Side-chain substitutions in a minibinder directed at ribosome-binding factor A

The target is ribosome-binding factor A from Polyangiaceae, possibly a single domain of it, with the sequence MGKDRSRSRAGARSGVDADSLFGGTAARKAQRKERQLCRQVQEAVSDALAALRDDVLQDVWVMDVEPAPDASRLAVIVRGGPSSPPDEVVARLERVAGYVRSEVAAAITRKRAPTLTFQVLPPEVAP

The starting design is a helical minibinder of 83 residues, with the sequence QSPLEKFAKILKKLKNAKDLTEEKLVKYRKALHKFLQHYYEAQKEYLESGGDPELKELIDEMREAIDKFRTAYKKRRDEVRAQ

Backbone model:
Amino acid sequence: MGKDRSRSRAGARSGVDADSLFGGTAARKAQRKERQLCRQVQEAVSDALAALRDDVLQDVWVMDVEPAPDASRLAVIVRGGPSSPPDEVVARLERVAGYVRSEVAAAITRKRAPTLTFQVLPPEVAP
Amino acid sequence: QSPLEKFAKILKKLKNAKDLTEEKLVKYRKALHKFLQHYYEAQKEYLESGGDPELKELIDEMREAIDKFRTAYKKRRDEVRAQ
């Protein structure tokens, strides 16, 4: 039979500061691990795209990798070169998505590679 | 050595490299993409600073280096493919 556990939870509920301390420390550690994974995925995607012989995809670079919503599913935010329309970049990325996922899976040491989605931004306006 | 200084050295190597191949060009593309990540990070810092003029100057220098690198890269790639 449970003794104090339910009461301890109820009694500690008014301790917003305690929740902040525990949630803050645990949340910070989880966020650091997630950012580390995102950096690893960013590098792996960048290397995979740079290795392709497709001239449009060779000019695609990874701006950021973000949880969407967590480490099991990542958004890969990319931008094409100055003369590459986003629709063309999307079409070419779709043709190589399996290759990119395989390269990411090979590059990270996790049991389960995250699923990747691509978000293609328009080219940078200036210069 | 700063990312910009390292990138400038890589650009110089790209311009002067002998016996370039498609395989060797991959390394230059990777260098460009890594520098673009630094460029994006500098842009984020600029926005977070509320428009620090020293960061703006750095961003302008980085953009100029990127443009020069892309121009040189395409020229050397076309030379390799014409061989």

The site on the target combines a helical stretch from Arg39 to Ala51, a segment bearing Asp55, Gln58 and Asp59, a strand from Val60 to Asp64, and the tail ending in Pro127. It thus mixes acidic side chains with nonpolar ones such as Ala50, Trp61 and Met63. The binder lays its second helix across this surface, with further contacts from its third. All structures and changes in binding described here are predicted, and none is measured. Substitutions always refer to the binder, and each variant is compared with the template, the best design up to that point.

Under R29L/H33I/Y73L, interaction with the target is predicted to be disfavoured. In the template's second helix, Arg29 hydrogen-bonds to the backbone of target Ala50 and Leu52, and His33 to that of target Gln58. Aliphatic side chains cannot make these bonds, and the binder adopts a different pose, with Leu29 and the third helix's Leu73 against target Trp61, and Ile33 against target Arg79. The lost bonds may have fixed the original placement.

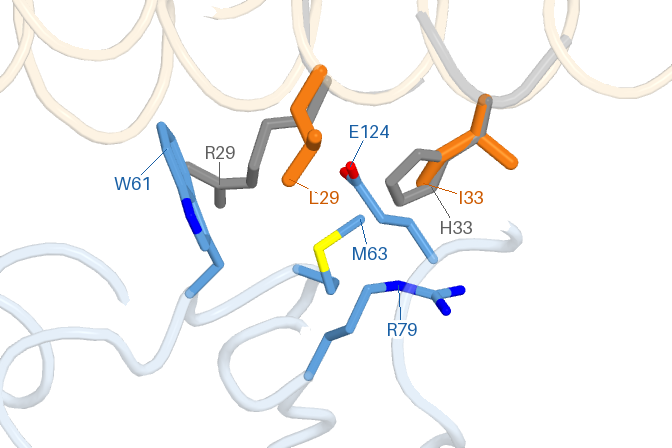
R29L and H33I near target Trp61, Met63 and Arg79, with the old binder laid onto the new pose; old side chains are gray, new ones orange and target residues blue. Throughout, dashed lines are the polar contacts of just the one model drawn; the text follows the consensus of the predictions, so the two can differ.

L36V is classed by the prediction as affinity-enhancing. Valine, like leucine, rests on target Trp61, but new contacts appear nearby: binder Lys34 and Lys44 form salt bridges with target Glu43 and Asp64, and binder Tyr40 reaches target Val62. The shorter side chain plausibly lets the second helix settle closer to the target. This variant becomes the template.

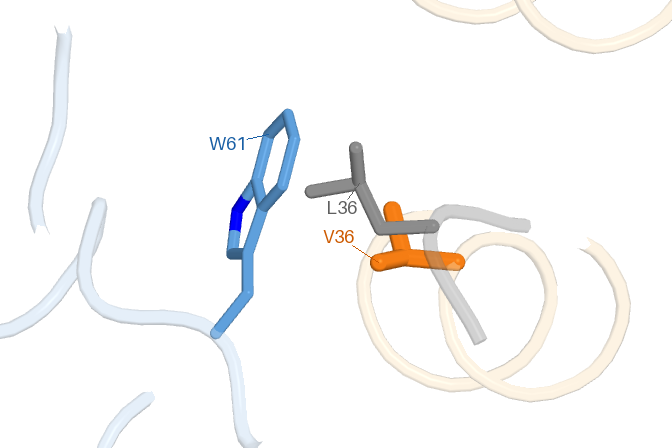
L36V beside target Trp61.

Comparing K34R/Q37M/R63S with the template, the predicted advantage in binding goes to the variant. Arg34 lies against target Glu43 and takes its salt bridge to target Asp47 instead. Met37 gives up glutamine's hydrogen bond to target Ser46 but lies along target Gln42 and Glu43, whose aliphatic stems suit a flexible nonpolar chain. Ser63, in the third helix, forfeits a salt bridge to target Glu124. The individual contributions cannot be separated, and all three substitutions are carried forward.

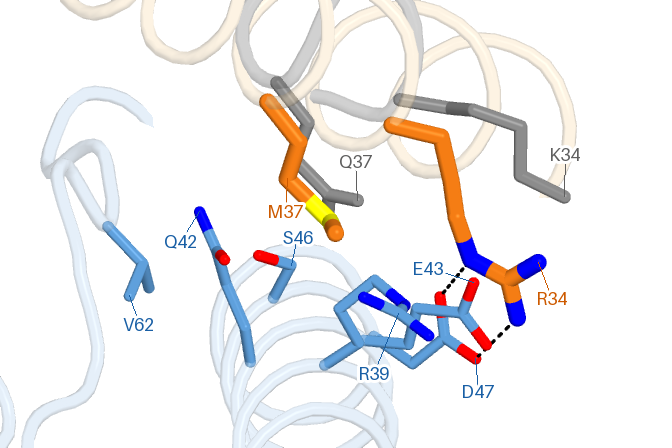
Q37M and K34R with target Gln42, Glu43, Ser46 and Asp47.

With R29N/K30I/M37Q/R81Y, the modelled interaction is disfavoured. Asn29 keeps the backbone bond to target Ala50 but no longer reaches target Gln58, and Ile30 touches target Asp47 without lysine's contact to Ala50. Gln37 recovers the bond to target Ser46 while leaving Glu43, and Tyr81 cannot replace arginine's salt bridge to target Asp55. New polar contacts elsewhere apparently fail to compensate.

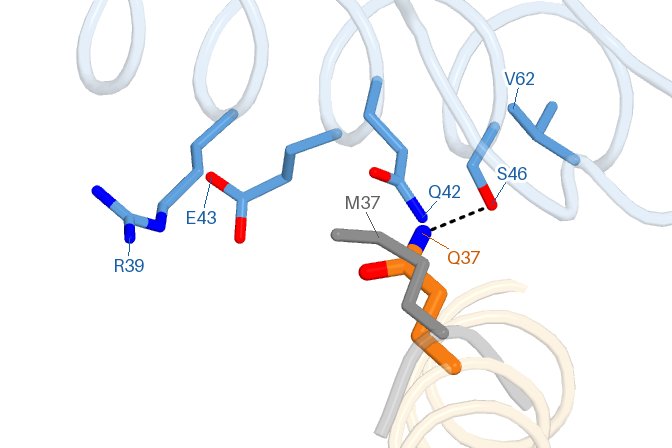
M37Q with target Gln42, Glu43 and Ser46.

R29E/R34N/Y73H/R81K is predicted to be strongly affinity-reducing. No reliable pose emerges, so only the template's contacts can inform an explanation. There, binder Arg29 binds the backbone of target Ala50, Arg34 pairs with target Asp47 and Arg81 with target Asp55, while Tyr73 only grazes the target. Reversing one charge and removing another probably suits this acidic surface poorly.

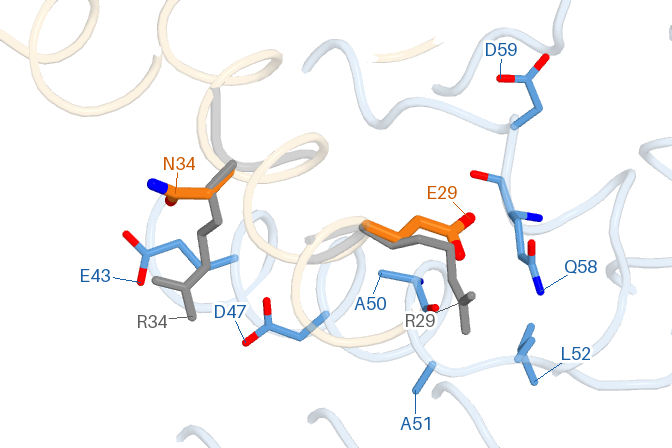
R29E and R34N, laid onto the earlier design's pose, near target Glu43, Asp47, Ala50 and Gln58.

Between E22F/H33L/R77S and the template, computed binding favours the template by a wide margin. Phe22 gains packing on target Ala51 and Arg53, and Ser77 gives up only a marginal contact. Leu33 retains histidine's neighbours, target Ser46, Ala50 and Trp61, but cannot bond to the backbone of target Gln58. The pose shifts, and binder Arg70 and Arg81 lose their salt bridges to target Asp59 and Asp55. Packing alone may be insufficient at position 33.

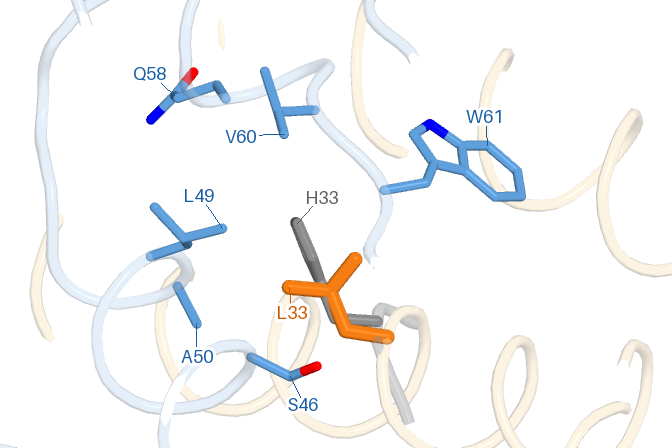
H33L among target Ser46, Ala50, Gln58 and Trp61.

Under H33F/R34I/Y40F/R81L, interaction is expected to be heavily disfavoured. The model cannot place this binder with confidence. The substitutions remove the groups that bond to the target's Gln58 backbone, Asp47 and Asp55, along with the hydroxyl of binder Tyr40 beside target Val62 and Met63. A more hydrophobic face presumably leaves those polar target groups without partners.

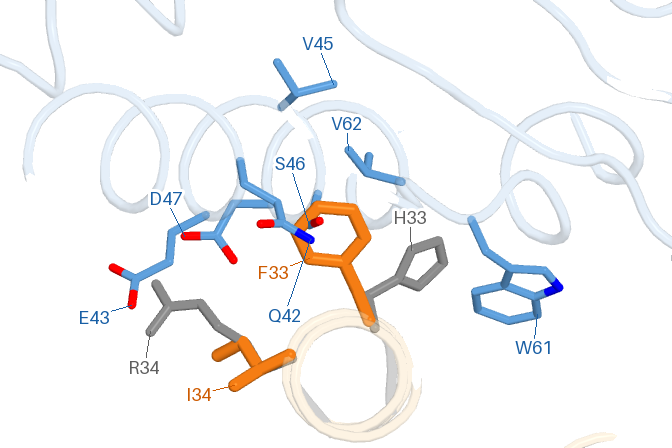
H33F and R34I, laid onto the earlier design's pose, near target Glu43, Ser46, Asp47 and Trp61.

The prediction marks R29Q/H33A/R34I as sharply affinity-reducing. Again the placement is uncertain. Alanine is too small to fill histidine's place among target Ser46, Ala50 and Trp61, isoleucine cannot pair with target Asp47, and glutamine lacks the reach and charge of binder Arg29. Any of these could account for the result.

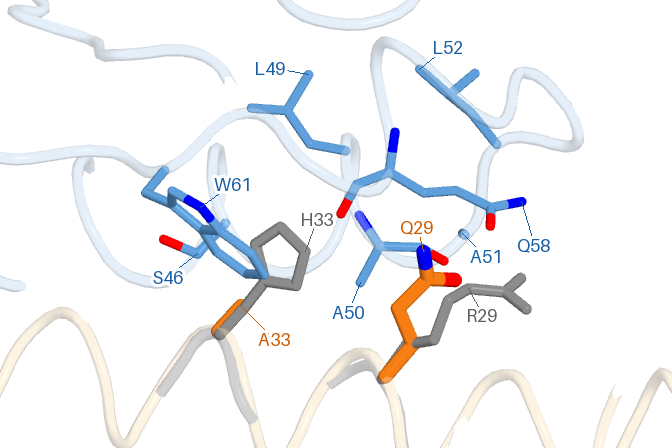
R29Q and H33A, laid onto the earlier design's pose, near target Ser46, Ala50, Gln58 and Trp61.

Set against R29E/R34H/Q43V/K44R, the template holds a large advantage in predicted binding. The variant has no dependable pose. Binder Gln43 has little contact to lose, and Arg44 preserves the charge that pairs with target Asp64. Suspicion therefore falls on Glu29, which cannot donate a side-chain hydrogen bond to the target backbone, and on the shorter, largely neutral His34 opposite target Asp47.

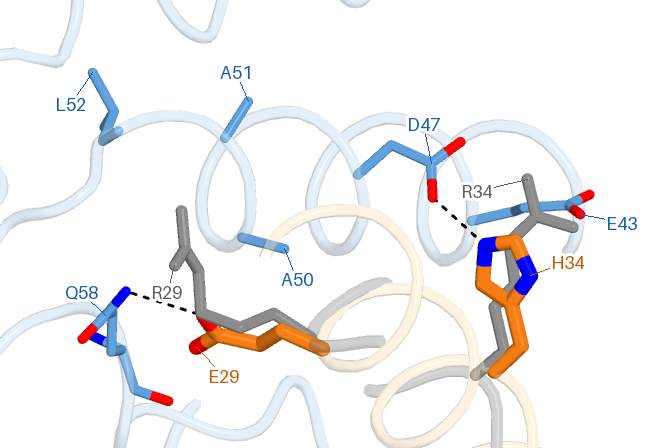
R29E and R34H near target Glu43, Asp47, Ala50 and Gln58.

With K6R/N16K/L32R/K68E, the computed interaction is favoured. Binder positions 6, 16 and 68 make no lasting contact with the target before or after. Arg32, in the second helix, keeps leucine's packing on target Trp61 and adds a salt bridge to target Asp59 and a hydrogen bond to the backbone of target Pro127. Binder Val36 and Ile66 also meet Pro127, and Tyr40 meets Trp61, although binder Arg70 loses its bridge to Asp59. Arginine's long stem and charged tip suit this junction of aromatic and acidic residues, making it the likeliest contributor, though it is not tested alone. All four substitutions enter the template.

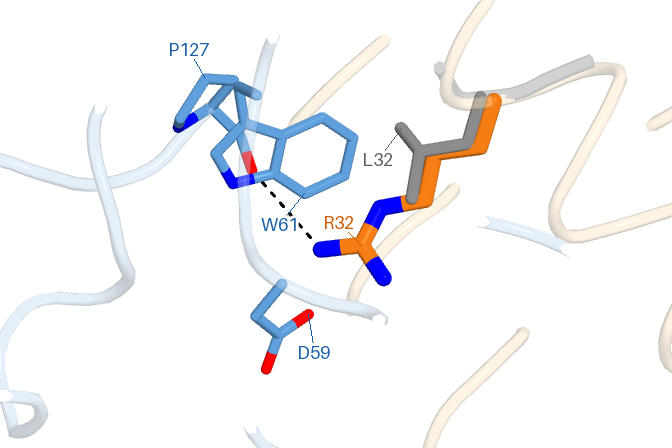
L32R with target Asp59, Trp61 and Pro127.

R32W/M37Q/E48A/S63D is modelled as affinity-reducing. Trp32 still touches target Trp61 but loses the polar links to target Asp59 and Pro127. Gln37 again trades packing on target Glu43 for a bond to Ser46, while binder positions 48 and 63 remain out of contact. The result suggests that position 32 offers more than a nonpolar surface, although the other changes may contribute.

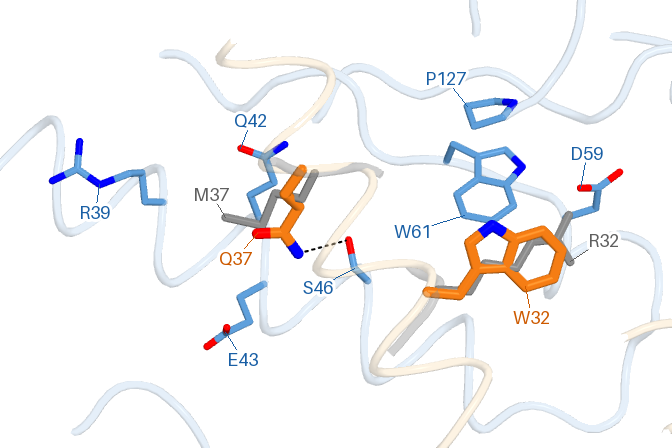
M37Q and R32W with target Gln42, Glu43, Ser46, Asp59, Trp61 and Pro127.

For H33Y against the template, predicted binding lies firmly on the template's side. Tyrosine reaches target Leu49, Val60 and Val62 and bonds to the backbone of target Leu57 and Val60, but abandons histidine's contacts with Gln58 and Trp61. Binder Val26, Lys30 and Arg32 also lose their packing on target Ala51, Ala50 and Trp61, respectively. This single substitution establishes that position 33 matters; the larger ring seems to win its own contacts at its neighbours' expense.

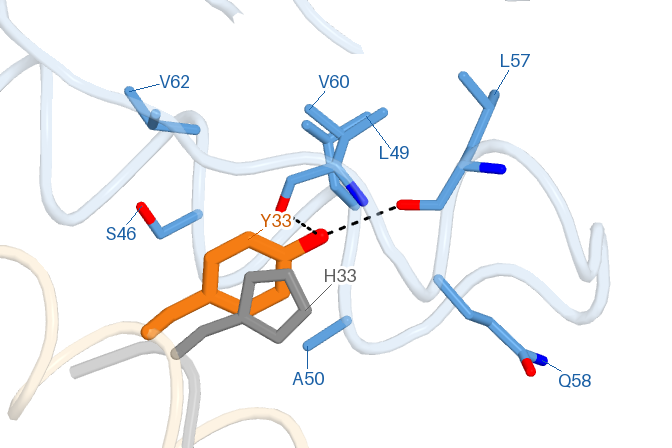
H33Y with target Ser46, Leu49, Ala50, Leu57, Gln58, Val60 and Val62.

Under R29E/R32W/M37E, interaction is predicted to be strongly disfavoured. No trustworthy arrangement of the complex is found. Both arginines and their polar bonds are removed, and one new carboxylate replaces the methionine that lay on target Glu43. Electrostatic repulsion is a reasonable, though unconfirmed, explanation.

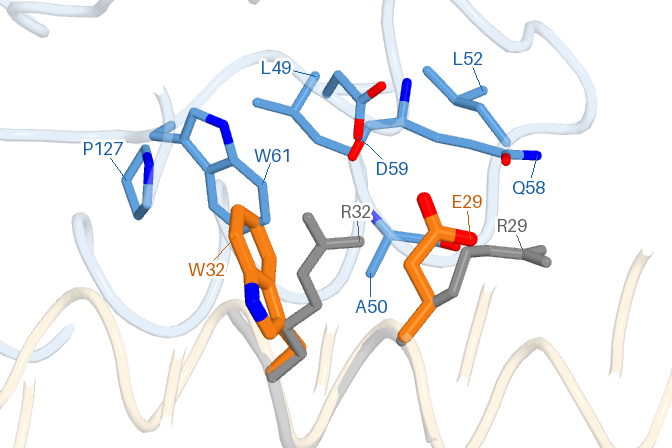
R29E and R32W, laid onto the earlier design's pose, near target Ala50, Gln58, Asp59, Trp61 and Pro127.

The computed annotation for V26A/R29Y/E41L/K44A is markedly affinity-reducing. Its pose is unresolved. Alanine offers less surface to target Ala51 than valine, tyrosine puts a rigid ring where arginine reaches the backbone of target Ala50, and Ala44 cannot pair with target Asp64. Binder Glu41 only brushes target Arg39, so its replacement seems the least likely cause.

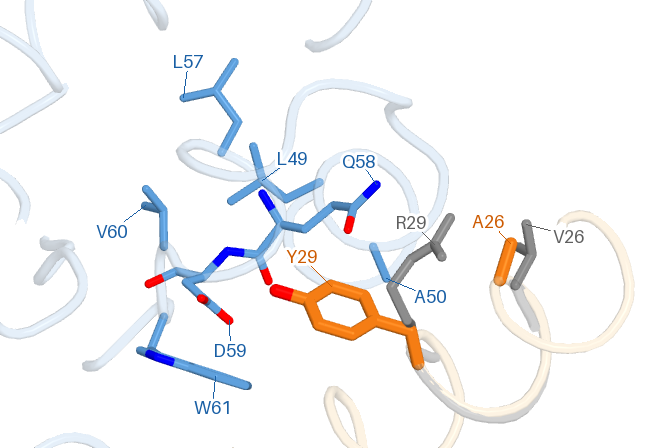
R29Y and V26A, laid onto the earlier design's pose, near target Ala50, Gln58, Asp59 and Trp61.

Matched with V26L, the template is well ahead in modelled binding. Valine, early in the second helix, rests on target Ala51, and leucine extends that contact to Ala50. However, binder Lys30 loses its own contact with Ala50, and binder Tyr40 leaves target Trp61. Small alanine side chains offer no deep pocket, so the extra length may disturb the seating of the helix.

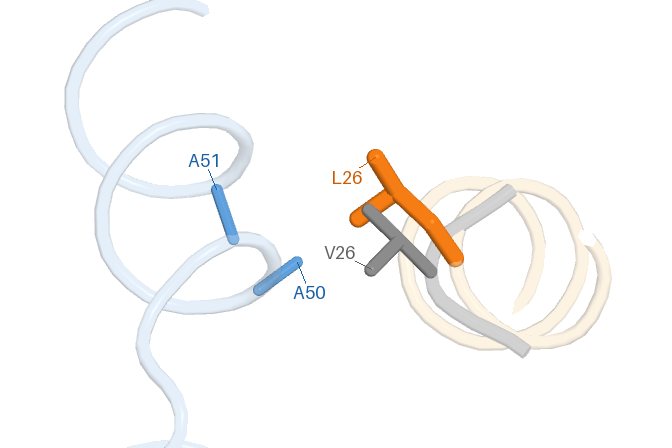
V26L against target Ala50 and Ala51.

With V26Q, the expected interaction is greatly disfavoured. Glutamine still touches target Ala51, but its amide finds no hydrogen-bonding partner on the target. Despite new contacts elsewhere, including a salt bridge from binder Lys74 to target Asp59, binder Val36, Ile66 and Arg70 lose their links to target Pro127. A poor local fit appears to propagate across the interface.

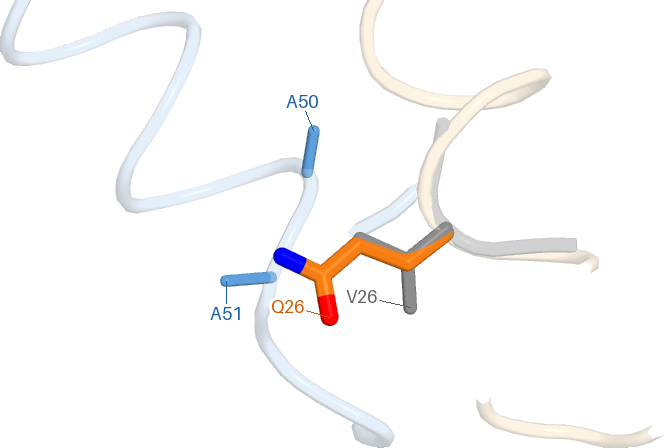
V26Q against target Ala50 and Ala51.

R29L/V36M/M37Q is computed to be severely affinity-reducing. Leu29 preserves packing on target Ala50 and Gln58 without the backbone bond, Met36 keeps target Trp61 but loses Pro127, and Gln37 only skims target Gln42. The binder shifts, and its His33 parts from target Gln58 and Trp61. Losing an anchor at position 29 while lengthening position 36 may unseat the helix.

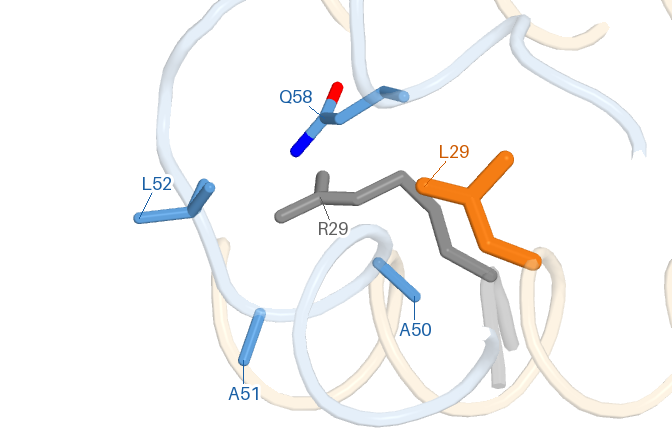
R29L with target Ala50, Ala51, Leu52 and Gln58.

In the comparison of V26F with the template, predicted binding heavily favours the template. Like leucine, phenylalanine spreads over target Ala50 and Ala51 while binder Lys30 loses Ala50. As with glutamine, binder Val36 and Arg70 release target Pro127. Aliphatic, polar and aromatic replacements all fare badly here, suggesting that their shared excess of size over valine is the problem.

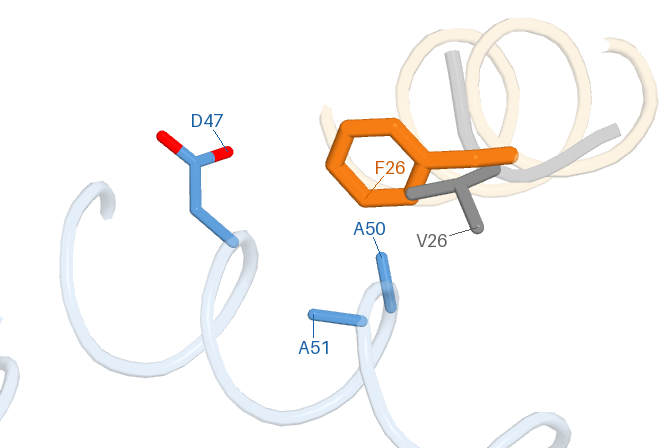
V26F near target Asp47, Ala50 and Ala51.

Under R29L/H33I/R34N/V36F, the predicted interaction is strongly disfavoured. The complex cannot be modelled with assurance. The side chains that bond to the backbone of target Ala50 and Gln58 are gone, as is the charge facing target Asp47, and a bulky ring replaces the valine beside target Trp61 and Pro127. Lost anchors and crowding are both plausible causes.

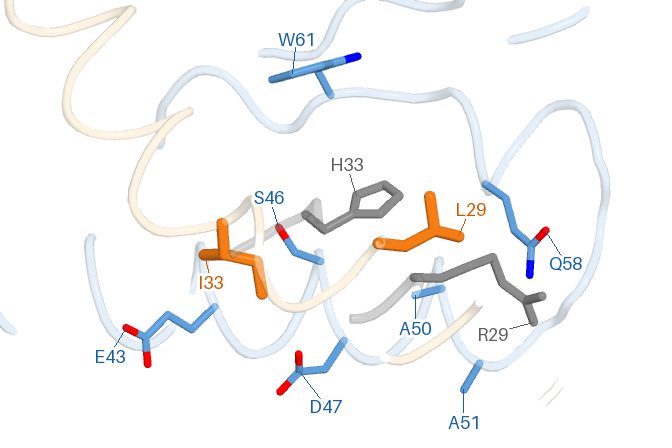
H33I and R29L near target Ser46, Ala50, Gln58 and Trp61.

The best design overall is therefore K6R/N16K/L32R/K34R/L36V/Q37M/R63S/K68E. It has a confidently modelled interface and is predicted to bind far better than the starting design. Its sequence is QSPLERFAKILKKLKKAKDLTEEKLVKYRKARHRFVMHYYEAQKEYLESGGDPELKELIDEMSEAIDEFRTAYKKRRDEVRAQ

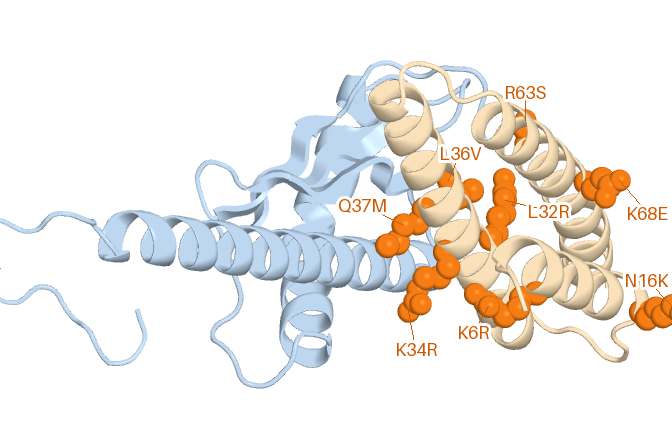
The whole final complex, with the target pale blue, the binder pale orange and side chains that differ from the start as orange spheres.

The predictions favour a binder whose second helix carries most of the interface with closely fitted side chains. Valine is preferred at position 26, against target Ala51, and at position 36, against target Trp61 and Pro127. Histidine at position 33 combines a compact ring with a hydrogen bond to the target's Gln58 backbone. These three preferences rest on single substitutions. Evidence from combined substitutions supports Arg29 for the backbone of target Ala50, Arg32 for target Asp59, Trp61 and Pro127, Arg34 for target Asp47, and Met37 along target Gln42 and Glu43.

The favoured design also keeps Tyr40 over the target strand, Lys30 against target Asp47 and Ala50, and Lys44 and Arg81 paired with target Asp64 and Asp55, while its Ile66 and Arg70 hold the target's tail. The predictions argue against enlarging position 26, replacing His33, and exchanging the interface arginines for acidic or hydrophobic residues. Added contacts at one position are a poor guide when they cost the neighbouring residues theirs.